# Minibinder design against SpoIIAA-like

The target is a SpoIIAA-like protein from Flavobacteriaceae.

Target sequence: MCVINKWESEGFIYEASGIVTTDEIIEATEAFYNVPEGFVPRYQIVNALKVEDIYYNPVELVNIAADDLAFSRKYPEMKIALIAKEGPVMDNMMKYLKISWAINNAWEFRVFSSLDAARDWLGLIPA

Starting binder sequence: NKDEILKKIIKLLPKILEKNKDEFDSSDSAFDFLVKLLEAIVDFVRSDGSSSKELIEFLKKQI

Backbone model:
């Protein structure tokens, strides 16, 4: 259980490891919603490659997606890169994507198995 | 404003899903129900409610 989040020059990165809880996800989401003054975020990276398990249920994903939808009206041109290994964590990310698409969130969501692939999709130059 | 209404309705979905959990064979069928319900709610909100008497009746039963 370790959640690291930080702002990059044009976006936000959220890195998690171990066992992730709903409270940790809420804290990271709140950090993302507290956009620094003068920033216009263009992406969020969720790097869950080191995550072993997530204690969640579909209900909790709905709450997160609803908050994202409201936030998306401020920043409609957002790209969301979700990164996980094949398995239960990837399955959870796919469920989150289905929910976000079902509520017609305008953000562009994509799943990857590596950080490098995600950053290539975002057009980022590695730091 | 329609997005605020949608957010409020979506925040009720967890309670609706819990109230109906005995009707599902598996977590996958509960998830499929959730997705279909979300799609109907979005259509309802965006169509100004004109096509959705069945949705309104269903939601009234859940509250």
């Amino acid at each position: 259980m370790c959640v690291i989040n930080k702002w990059e020059s044009e976006g936000f990165i959220y890195e998690a490891s171990g066992i992730v809880t709903t409270d940790e996800i809420i804290e990271a989401t709140e950090a993302f919603y507290n956009v620094p003054e003068g920033f216009v975020p263009r992406y969020q990276i969720v790097n869950a490659l080191k995550v072993e398990d997530i204690y969640y249920n579909p209900v909790e994903l709905v709450n997160i997606a609803a908050d994202d939808l409201a936030f998306s009206r401020k920043y409609p041109e957002m790209k969301i890169a979700l990164i996980a290994k094949e398995g239960p964590v990837m399955d959870n990310m796919m469920k989150y994507l289905k929910i976000s698409w079902a509520i017609n969130n305008a953000w562009e969501f994509r799943v990857f198995s590596s950080l490098d692939a995600a950053r290539d999709w975002l057009g980022l130059i590695p730091a | 404003n329609k997005d605020e209404i949608l957010k409020k309705i979506i925040k009720l979905l967890p309670k609706i899903l819990e109230k109906n959990k005995d009707e599902f064979d598996s977590s996958d069928s509960a998830f499929d129900f959730l997705v279909k319900l979300l799609e109907a709610i979005v259509d309802f909100v965006r169509s100004d409610g004109s096509s959705s008497k069945e949705l309104i009746e269903f939601l009234k039963k859940q509250i």

All structures here are computer models, and every effect on binding is predicted from them rather than measured.

## 1. Phe31→Ala and Leu34→Glu

Both mutations fall on the binder's second helix, where Phe31 lies against the target's Lys95, Lys98 and Ile99, and Leu34 touches its Val62. The mutant ranks worse, with no reliable placement on the target. Removing a ring and putting a charge beside a valine could each disrupt nonpolar packing, but their effects cannot be separated. The starting design remains the template for the next mutant.

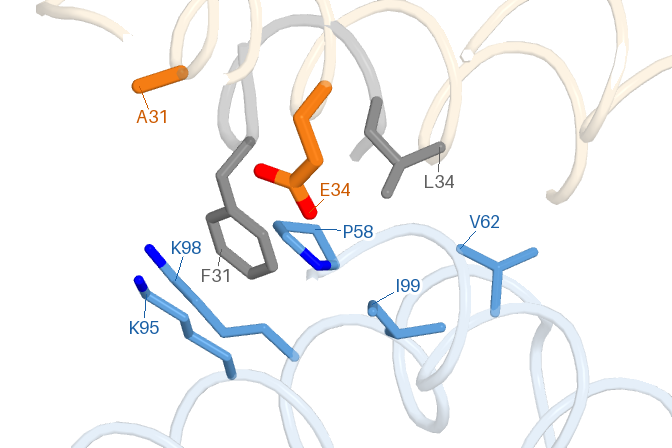
Phe31→Ala and Leu34→Glu overlaid on the earlier pose near target Pro58, Val62, Lys95, Lys98 and Ile99, with old side chains gray, new ones orange and target residues blue. Here and below, any dashes link polar atoms that lie close in one sampled model; the description keeps to bonds found in a majority of the models.

## 2. Leu34→Ile

Binder Leu34, which rests on the target's Val62, is exchanged for its isomer. Predicted binding is essentially unchanged, and the template keeps leucine. Isoleucine only grazes the target's Pro58 and Val62, suggesting some latitude in the shape of a hydrophobic residue here.

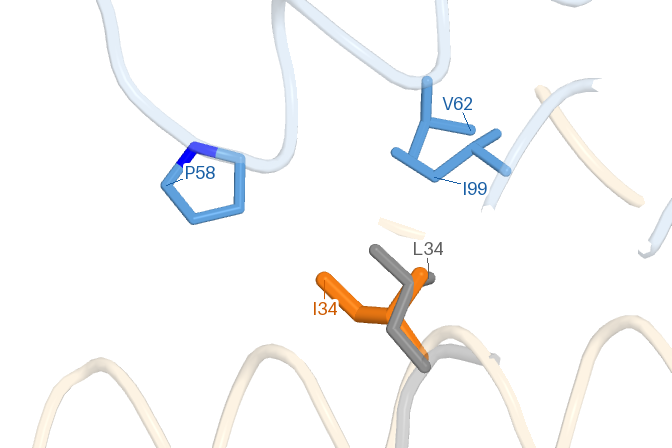
Leu34→Ile with target Pro58, Val62 and Ile99.

## 3. Val42→Gln

Further along the second helix, binder Val42 sits against the target's Ile103. Glutamine is predicted to impair binding and is dropped. The complex has no dependable model, but a polar amide is plausibly a poor partner for an isoleucine side chain.

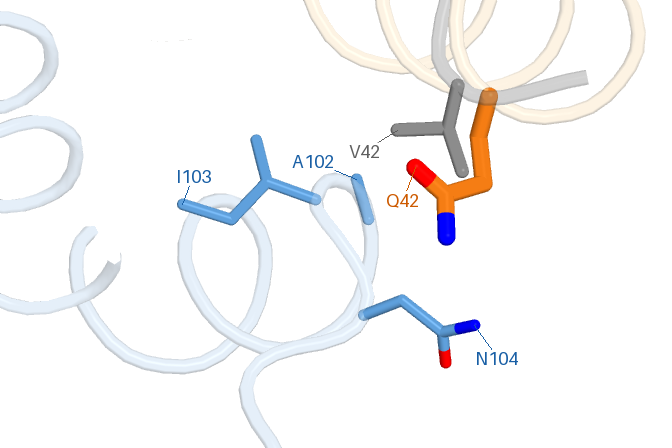
Val42→Gln overlaid on the earlier pose beside target Ala102, Ile103 and Asn104.

## 4. Lys7→His

Lys7, on the binder's first helix, contacts the target's Ala66 and forms a salt bridge with its Asp67. The mutant ranks better and becomes the template. Histidine gives up the salt bridge and lies against target Ala66 and Ala70, whose small side chains may leave room for a flat ring. Elsewhere, binder Arg46 gains a hydrogen bond to the backbone of target Ile103, while binder Asp3 loses its salt bridge to target Arg73.

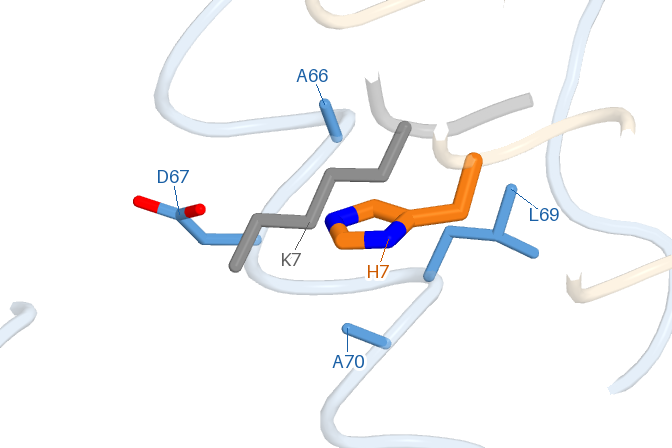
Lys7→His with target Ala66, Asp67, Leu69 and Ala70.

## 5. Glu39→Asp

Binder Glu39, on the second helix, leans on the target's Ala102. With aspartate, predicted binding is weaker, so glutamate stays. The shorter residue hardly reaches Ala102, and binder Leu38 loses contact with target Ile103. Since the charge is the same, glutamate's extra methylene probably matters for packing.

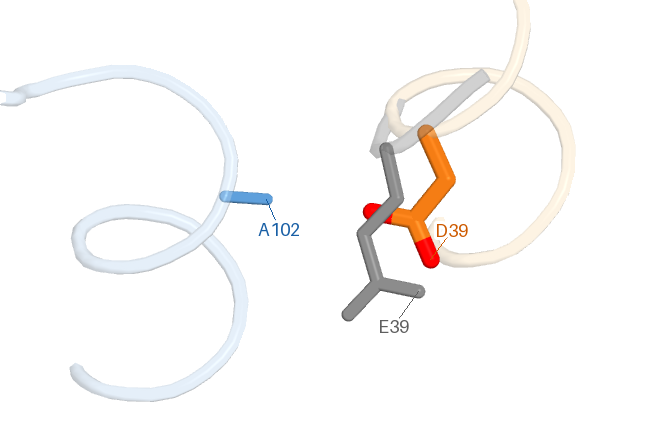
Glu39→Asp with target Ala102.

## 6. Leu38→His

Leu38 extends from the binder's second helix to the target's Ile99 and Ile103. Histidine ranks far worse and is discarded. No convincing bound arrangement emerges; a likely cause is that these two isoleucines offer no hydrogen-bonding partners for the ring's nitrogens.

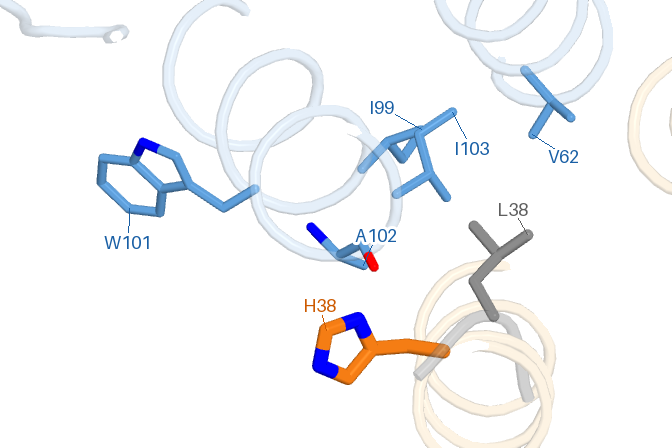
Leu38→His overlaid on the earlier pose among target Val62, Ile99, Trp101, Ala102 and Ile103.

## 7. Arg46→Thr

Binder Arg46, late in the second helix, hydrogen-bonds to the backbone of the target's Ile103. The mutation is expected to hurt, and the template retains arginine. The mutant's position on the target is uncertain, but threonine is probably too short to reach that backbone.

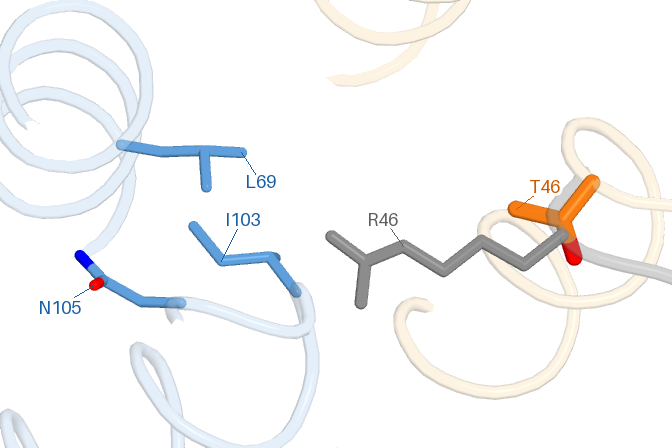
Arg46→Thr with target Leu69, Ile103 and Asn105.

## 8. Glu18→Tyr and Phe31→Tyr

Glu18, on the binder's first helix, has no consistent target contact, whereas binder Phe31 touches the target's Lys95, Lys98 and Ile99. Together the mutations rank worse, and neither is kept. Tyr18 remains unengaged, while Tyr31 preserves the packing and adds a hydrogen bond to the backbone of target Lys95. Binder Leu17 and Leu34 also gain contacts. None of this explains the decline, which cannot be assigned to either tyrosine.

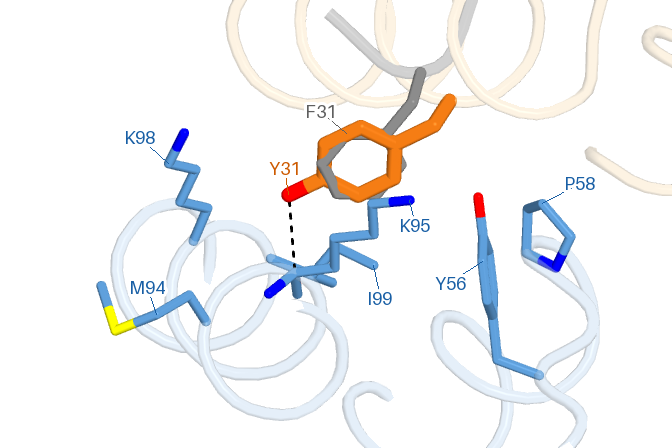
Phe31→Tyr with target Tyr56, Pro58, Met94, Lys95, Lys98 and Ile99.

## 9. Val35→Glu

From the second helix, binder Val35 just brushes the target's Lys98, Ile99 and Ala102. Predicted binding weakens with glutamate, leaving the template as it is. The new side chain lies against Lys98 without forming a salt bridge, so it may bring charge to the edge of a hydrophobic patch with little compensation.

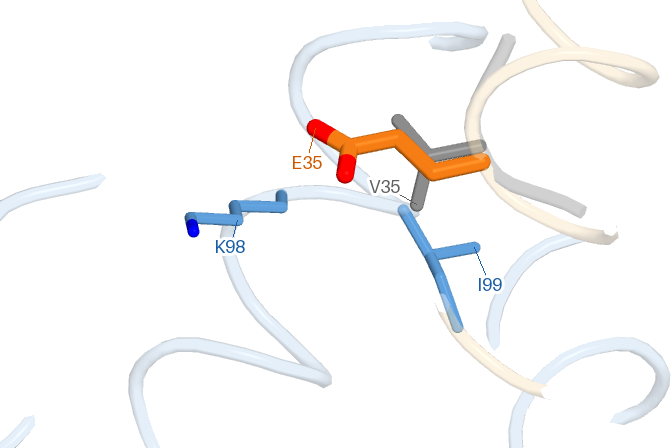
Val35→Glu with target Lys98 and Ile99.

## 10. Glu4→Asp and Val42→Met

Binder Glu4, early in the first helix, makes only glancing contact with the target's Arg73, while binder Val42 rests on its Ile103. The pair is predicted to improve binding, and both mutations enter the template. Met42 still meets Ile103, and Asp4 has no persistent contact. On the first helix, Asp3 regains its salt bridge to target Arg73, and packing shifts toward target Val62 and away from Ala66, Leu69 and Ala70. That adjustment may contribute, but neither mutation can be credited alone.

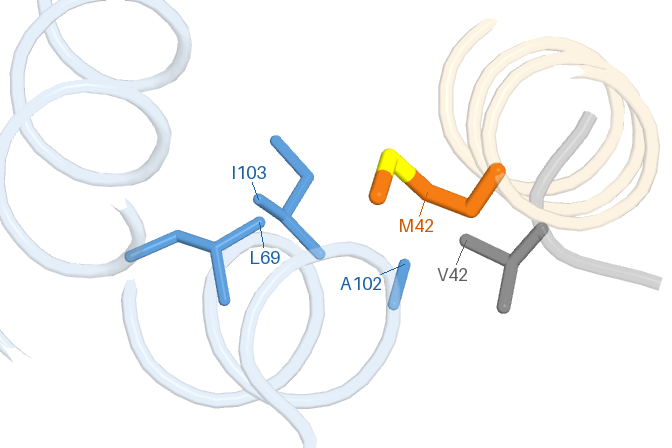
Val42→Met with target Leu69, Ala102 and Ile103.

## 11. Glu23→Phe

Glu23 lies late in the binder's first helix and has no regular contact with the target. The mutant ranks better and takes over as the template. Phenylalanine is no more engaged, so any benefit is presumably indirect, perhaps through the binder's own conformation. Binder Lys11 gains packing on target Asn63 and Ala66, and binder Asp3 on target Arg73, while several contacts with target Val62 disappear. These shifts offer no clear explanation.

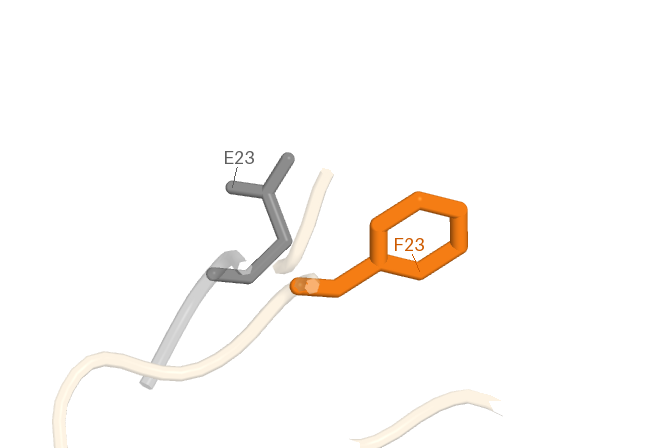
Glu23→Phe, with no target residue near enough to draw.

## 12. Val35→Phe

Binder Val35, lightly touching the target's Lys98, Ile99 and Ala102, now becomes aromatic. Predicted binding is much weaker, and valine stays. The ring settles against Lys98; despite some gains elsewhere, the binder loses contacts from Glu39 to target Ala102, Lys11 to target Asn63 and Lys15 to target Val59. Taken with the glutamate mutant, this suggests that larger side chains here disturb how the helices sit.

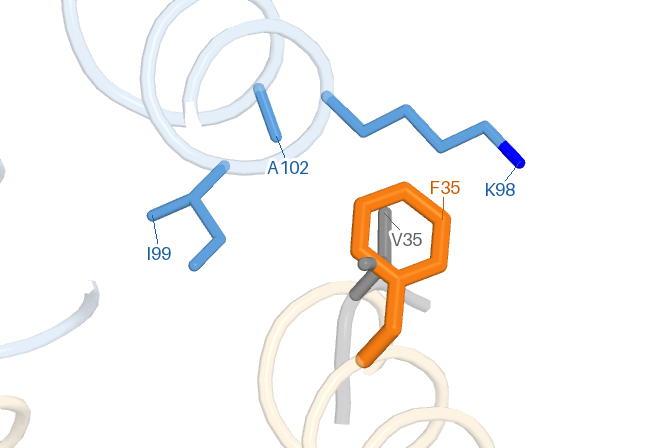
Val35→Phe with target Lys98, Ile99 and Ala102.

## 13. Ile10→Met

Ile10, on the binder's first helix, spans the target's Ala66 and Ile103. Methionine ranks about level and is not adopted. It touches the same two residues. Nearby, binder Asp4 gains a salt bridge to target Arg73 while binder His7 loses a hydrogen bond to target Asp67. Either hydrophobic side chain appears able to fill this space.

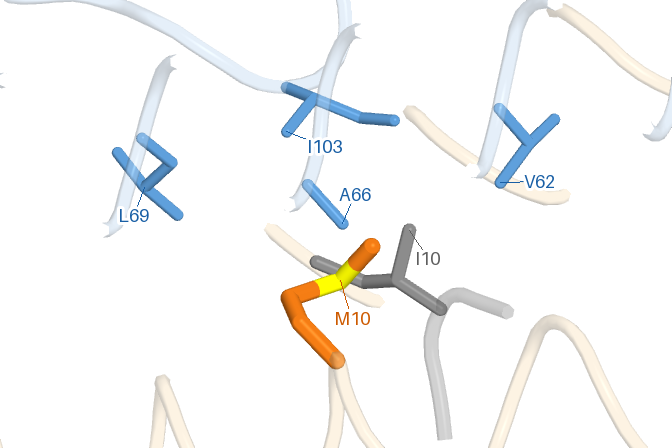
Ile10→Met with target Val62, Ala66, Leu69 and Ile103.

## 14. Met42→Leu

Binder Met42 lies against the target's Ile103. Leucine is predicted to impair binding severely, so the template keeps methionine. Leu42 touches both Ala102 and Ile103, yet on the first helix Pro14 and Lys15 lose target Val59, and Lys11 loses target Asn63. Leucine branches further from the backbone than valine and is less flexible than methionine, which may force the binder to sit differently.

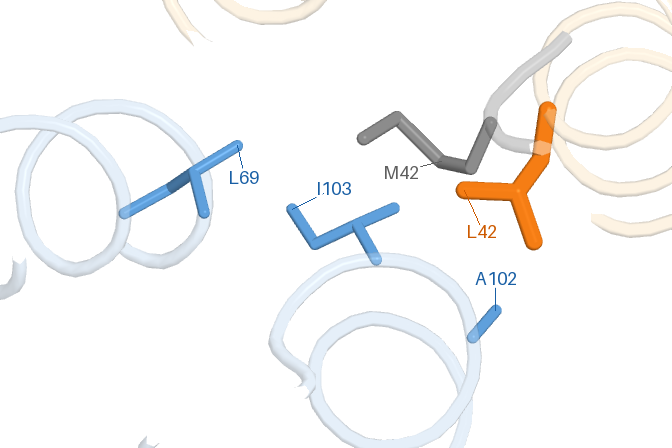
Met42→Leu with target Leu69, Ala102 and Ile103.

## 15. Pro14→Ala

Pro14 sits within the binder's first helix, against the target's Pro58, Val59 and Val62. Alanine is expected to help, and this mutant is the new template. Ala14 only skims target Val59, Val62 and Asn63, but binder Lys11 now hydrogen-bonds to Asn63, Leu17 reaches Val59 and His7 regains target Ala70. Replacing proline restores a backbone NH, probably allowing a more regular helix that positions these neighbours better.

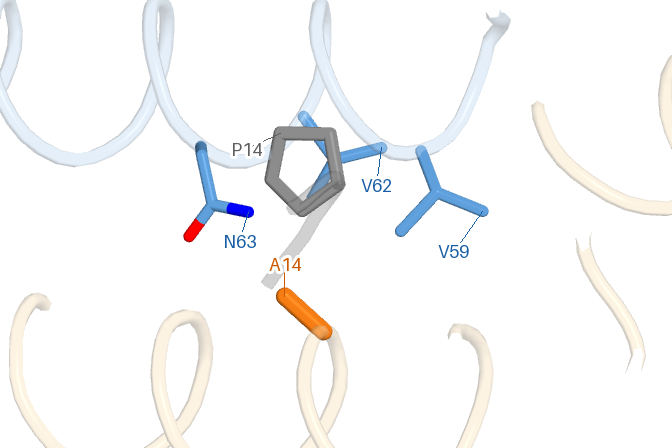
Pro14→Ala with the old binder overlaid on the new pose, beside target Val59, Val62 and Asn63.

## 16. Met42→Val

Binder Met42, still against the target's Ile103, reverts to its starting identity. There is no appreciable change in predicted binding, and methionine remains in the template. Valine holds the same contact, while binder Leu6 and Ile10 pick up target Leu69 and Ile103, respectively. Methionine thus seems dispensable in this background, which cautions against crediting it with the earlier paired gain.

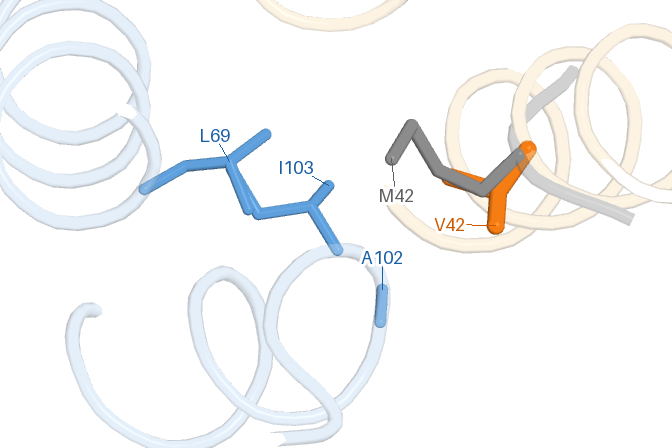
Met42→Val with target Leu69, Ala102 and Ile103.

## 17. Ala14→Ile

Binder Ala14 makes faint contact with the target's Val59, Val62 and Asn63. The isoleucine mutant ranks worse and is set aside. Ile14 presses more fully on Val62 and Asn63, but binder Lys11 loses its hydrogen bond to Asn63, and both His7 and Lys11 lose target Ala66. The added bulk may hold this stretch of helix away from the target.

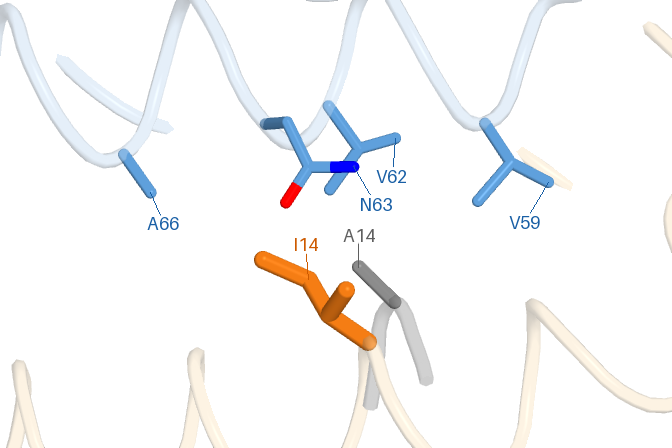
Ala14→Ile with target Val59, Val62, Asn63 and Ala66.

## 18. Leu38→Phe

In the current template, binder Leu38 nestles among the target's Val62, Ile99 and Ile103. Predicted binding falls sharply with phenylalanine, and leucine is retained. The ring touches the same three residues, but binder Phe31 loses target Ile99, Leu17 loses target Val59, and Lys21 loses a backbone hydrogen bond with target Asn57. As histidine also ranks far worse, the site probably suits leucine's size and shape better than a rigid ring.

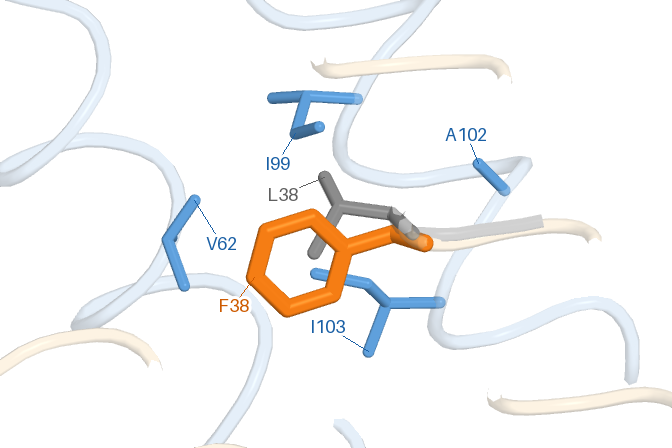
Leu38→Phe with target Val62, Ile99, Ala102 and Ile103.

## 19. Lys11→Ile

Lys11, on the binder's first helix, hydrogen-bonds to the target's Asn63, touches its Ala66 and forms a salt bridge with its Asp67. The mutation is expected to hurt and is not carried forward. Isoleucine preserves only the Ala66 contact, so the loss of both polar interactions is the likely cause.

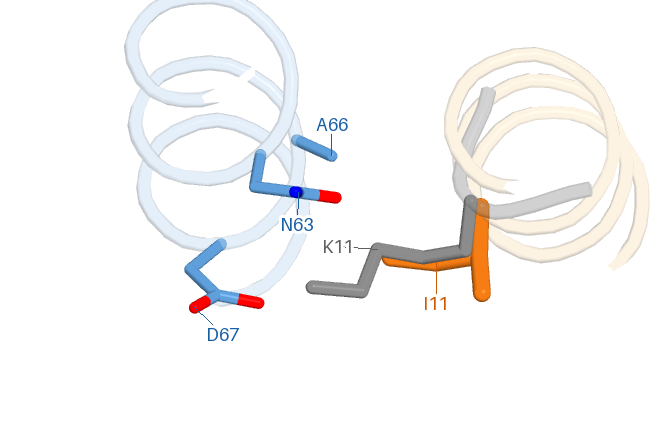
Lys11→Ile with target Asn63, Ala66 and Asp67.

## The best design

The best design overall comes from mutant 15 and carries Glu4→Asp, Lys7→His, Pro14→Ala, Glu23→Phe and Val42→Met. It ranks far better than the start, and its interface is modelled with confidence.

Final binder sequence: NKDDILHKIIKLLAKILEKNKDFFDSSDSAFDFLVKLLEAIMDFVRSDGSSSKELIEFLKKQI

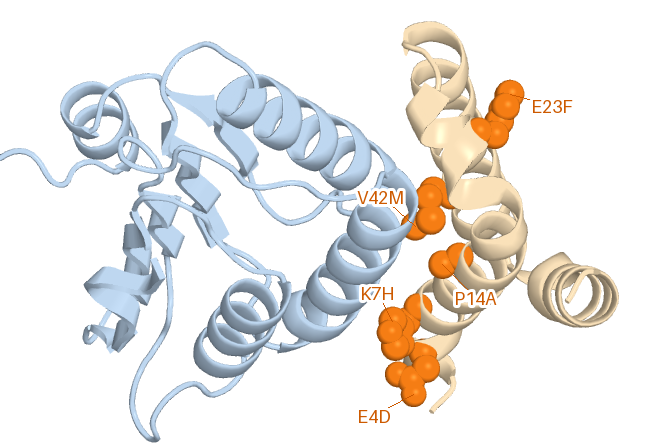
The final complex, with the target pale blue, the binder pale orange and side chains that differ from the start as orange spheres.

## What this target wants from a binder

The predictions favor well-fitted hydrophobic side chains over the target's Pro58, Val62, Ile99 and Ile103. On the binder's second helix, that means leucine at 38, valine or methionine at 42, and leucine or isoleucine at 34. Phe31 also covers this surface, though it is never mutated alone. Position 35 does best with compact valine.

On the first helix, they favor histidine at 7 over the target's Ala66 and Ala70, isoleucine or methionine at 10, lysine at 11 for the target's Asn63 and Asp67, and alanine at 14. Phe23 is preferred without steady target contact.

At the margins, the longer binder residues are favored: Glu39 against target Ala102, and Arg46 reaching the target's Ile103 backbone and Asn105. The final model also pairs binder Asp4 with target Arg73, and binder Asp25 with target Tyr55 and Lys95, though neither is tested in isolation.

The predictions argue against rings at binder position 38, glutamine or leucine at 42, glutamate or phenylalanine at 35, proline or isoleucine at 14, and loss of the polar side chain at 11. Fuller contact at one position can accompany weaker predicted binding, so each side chain is best judged by how both helices sit on the target.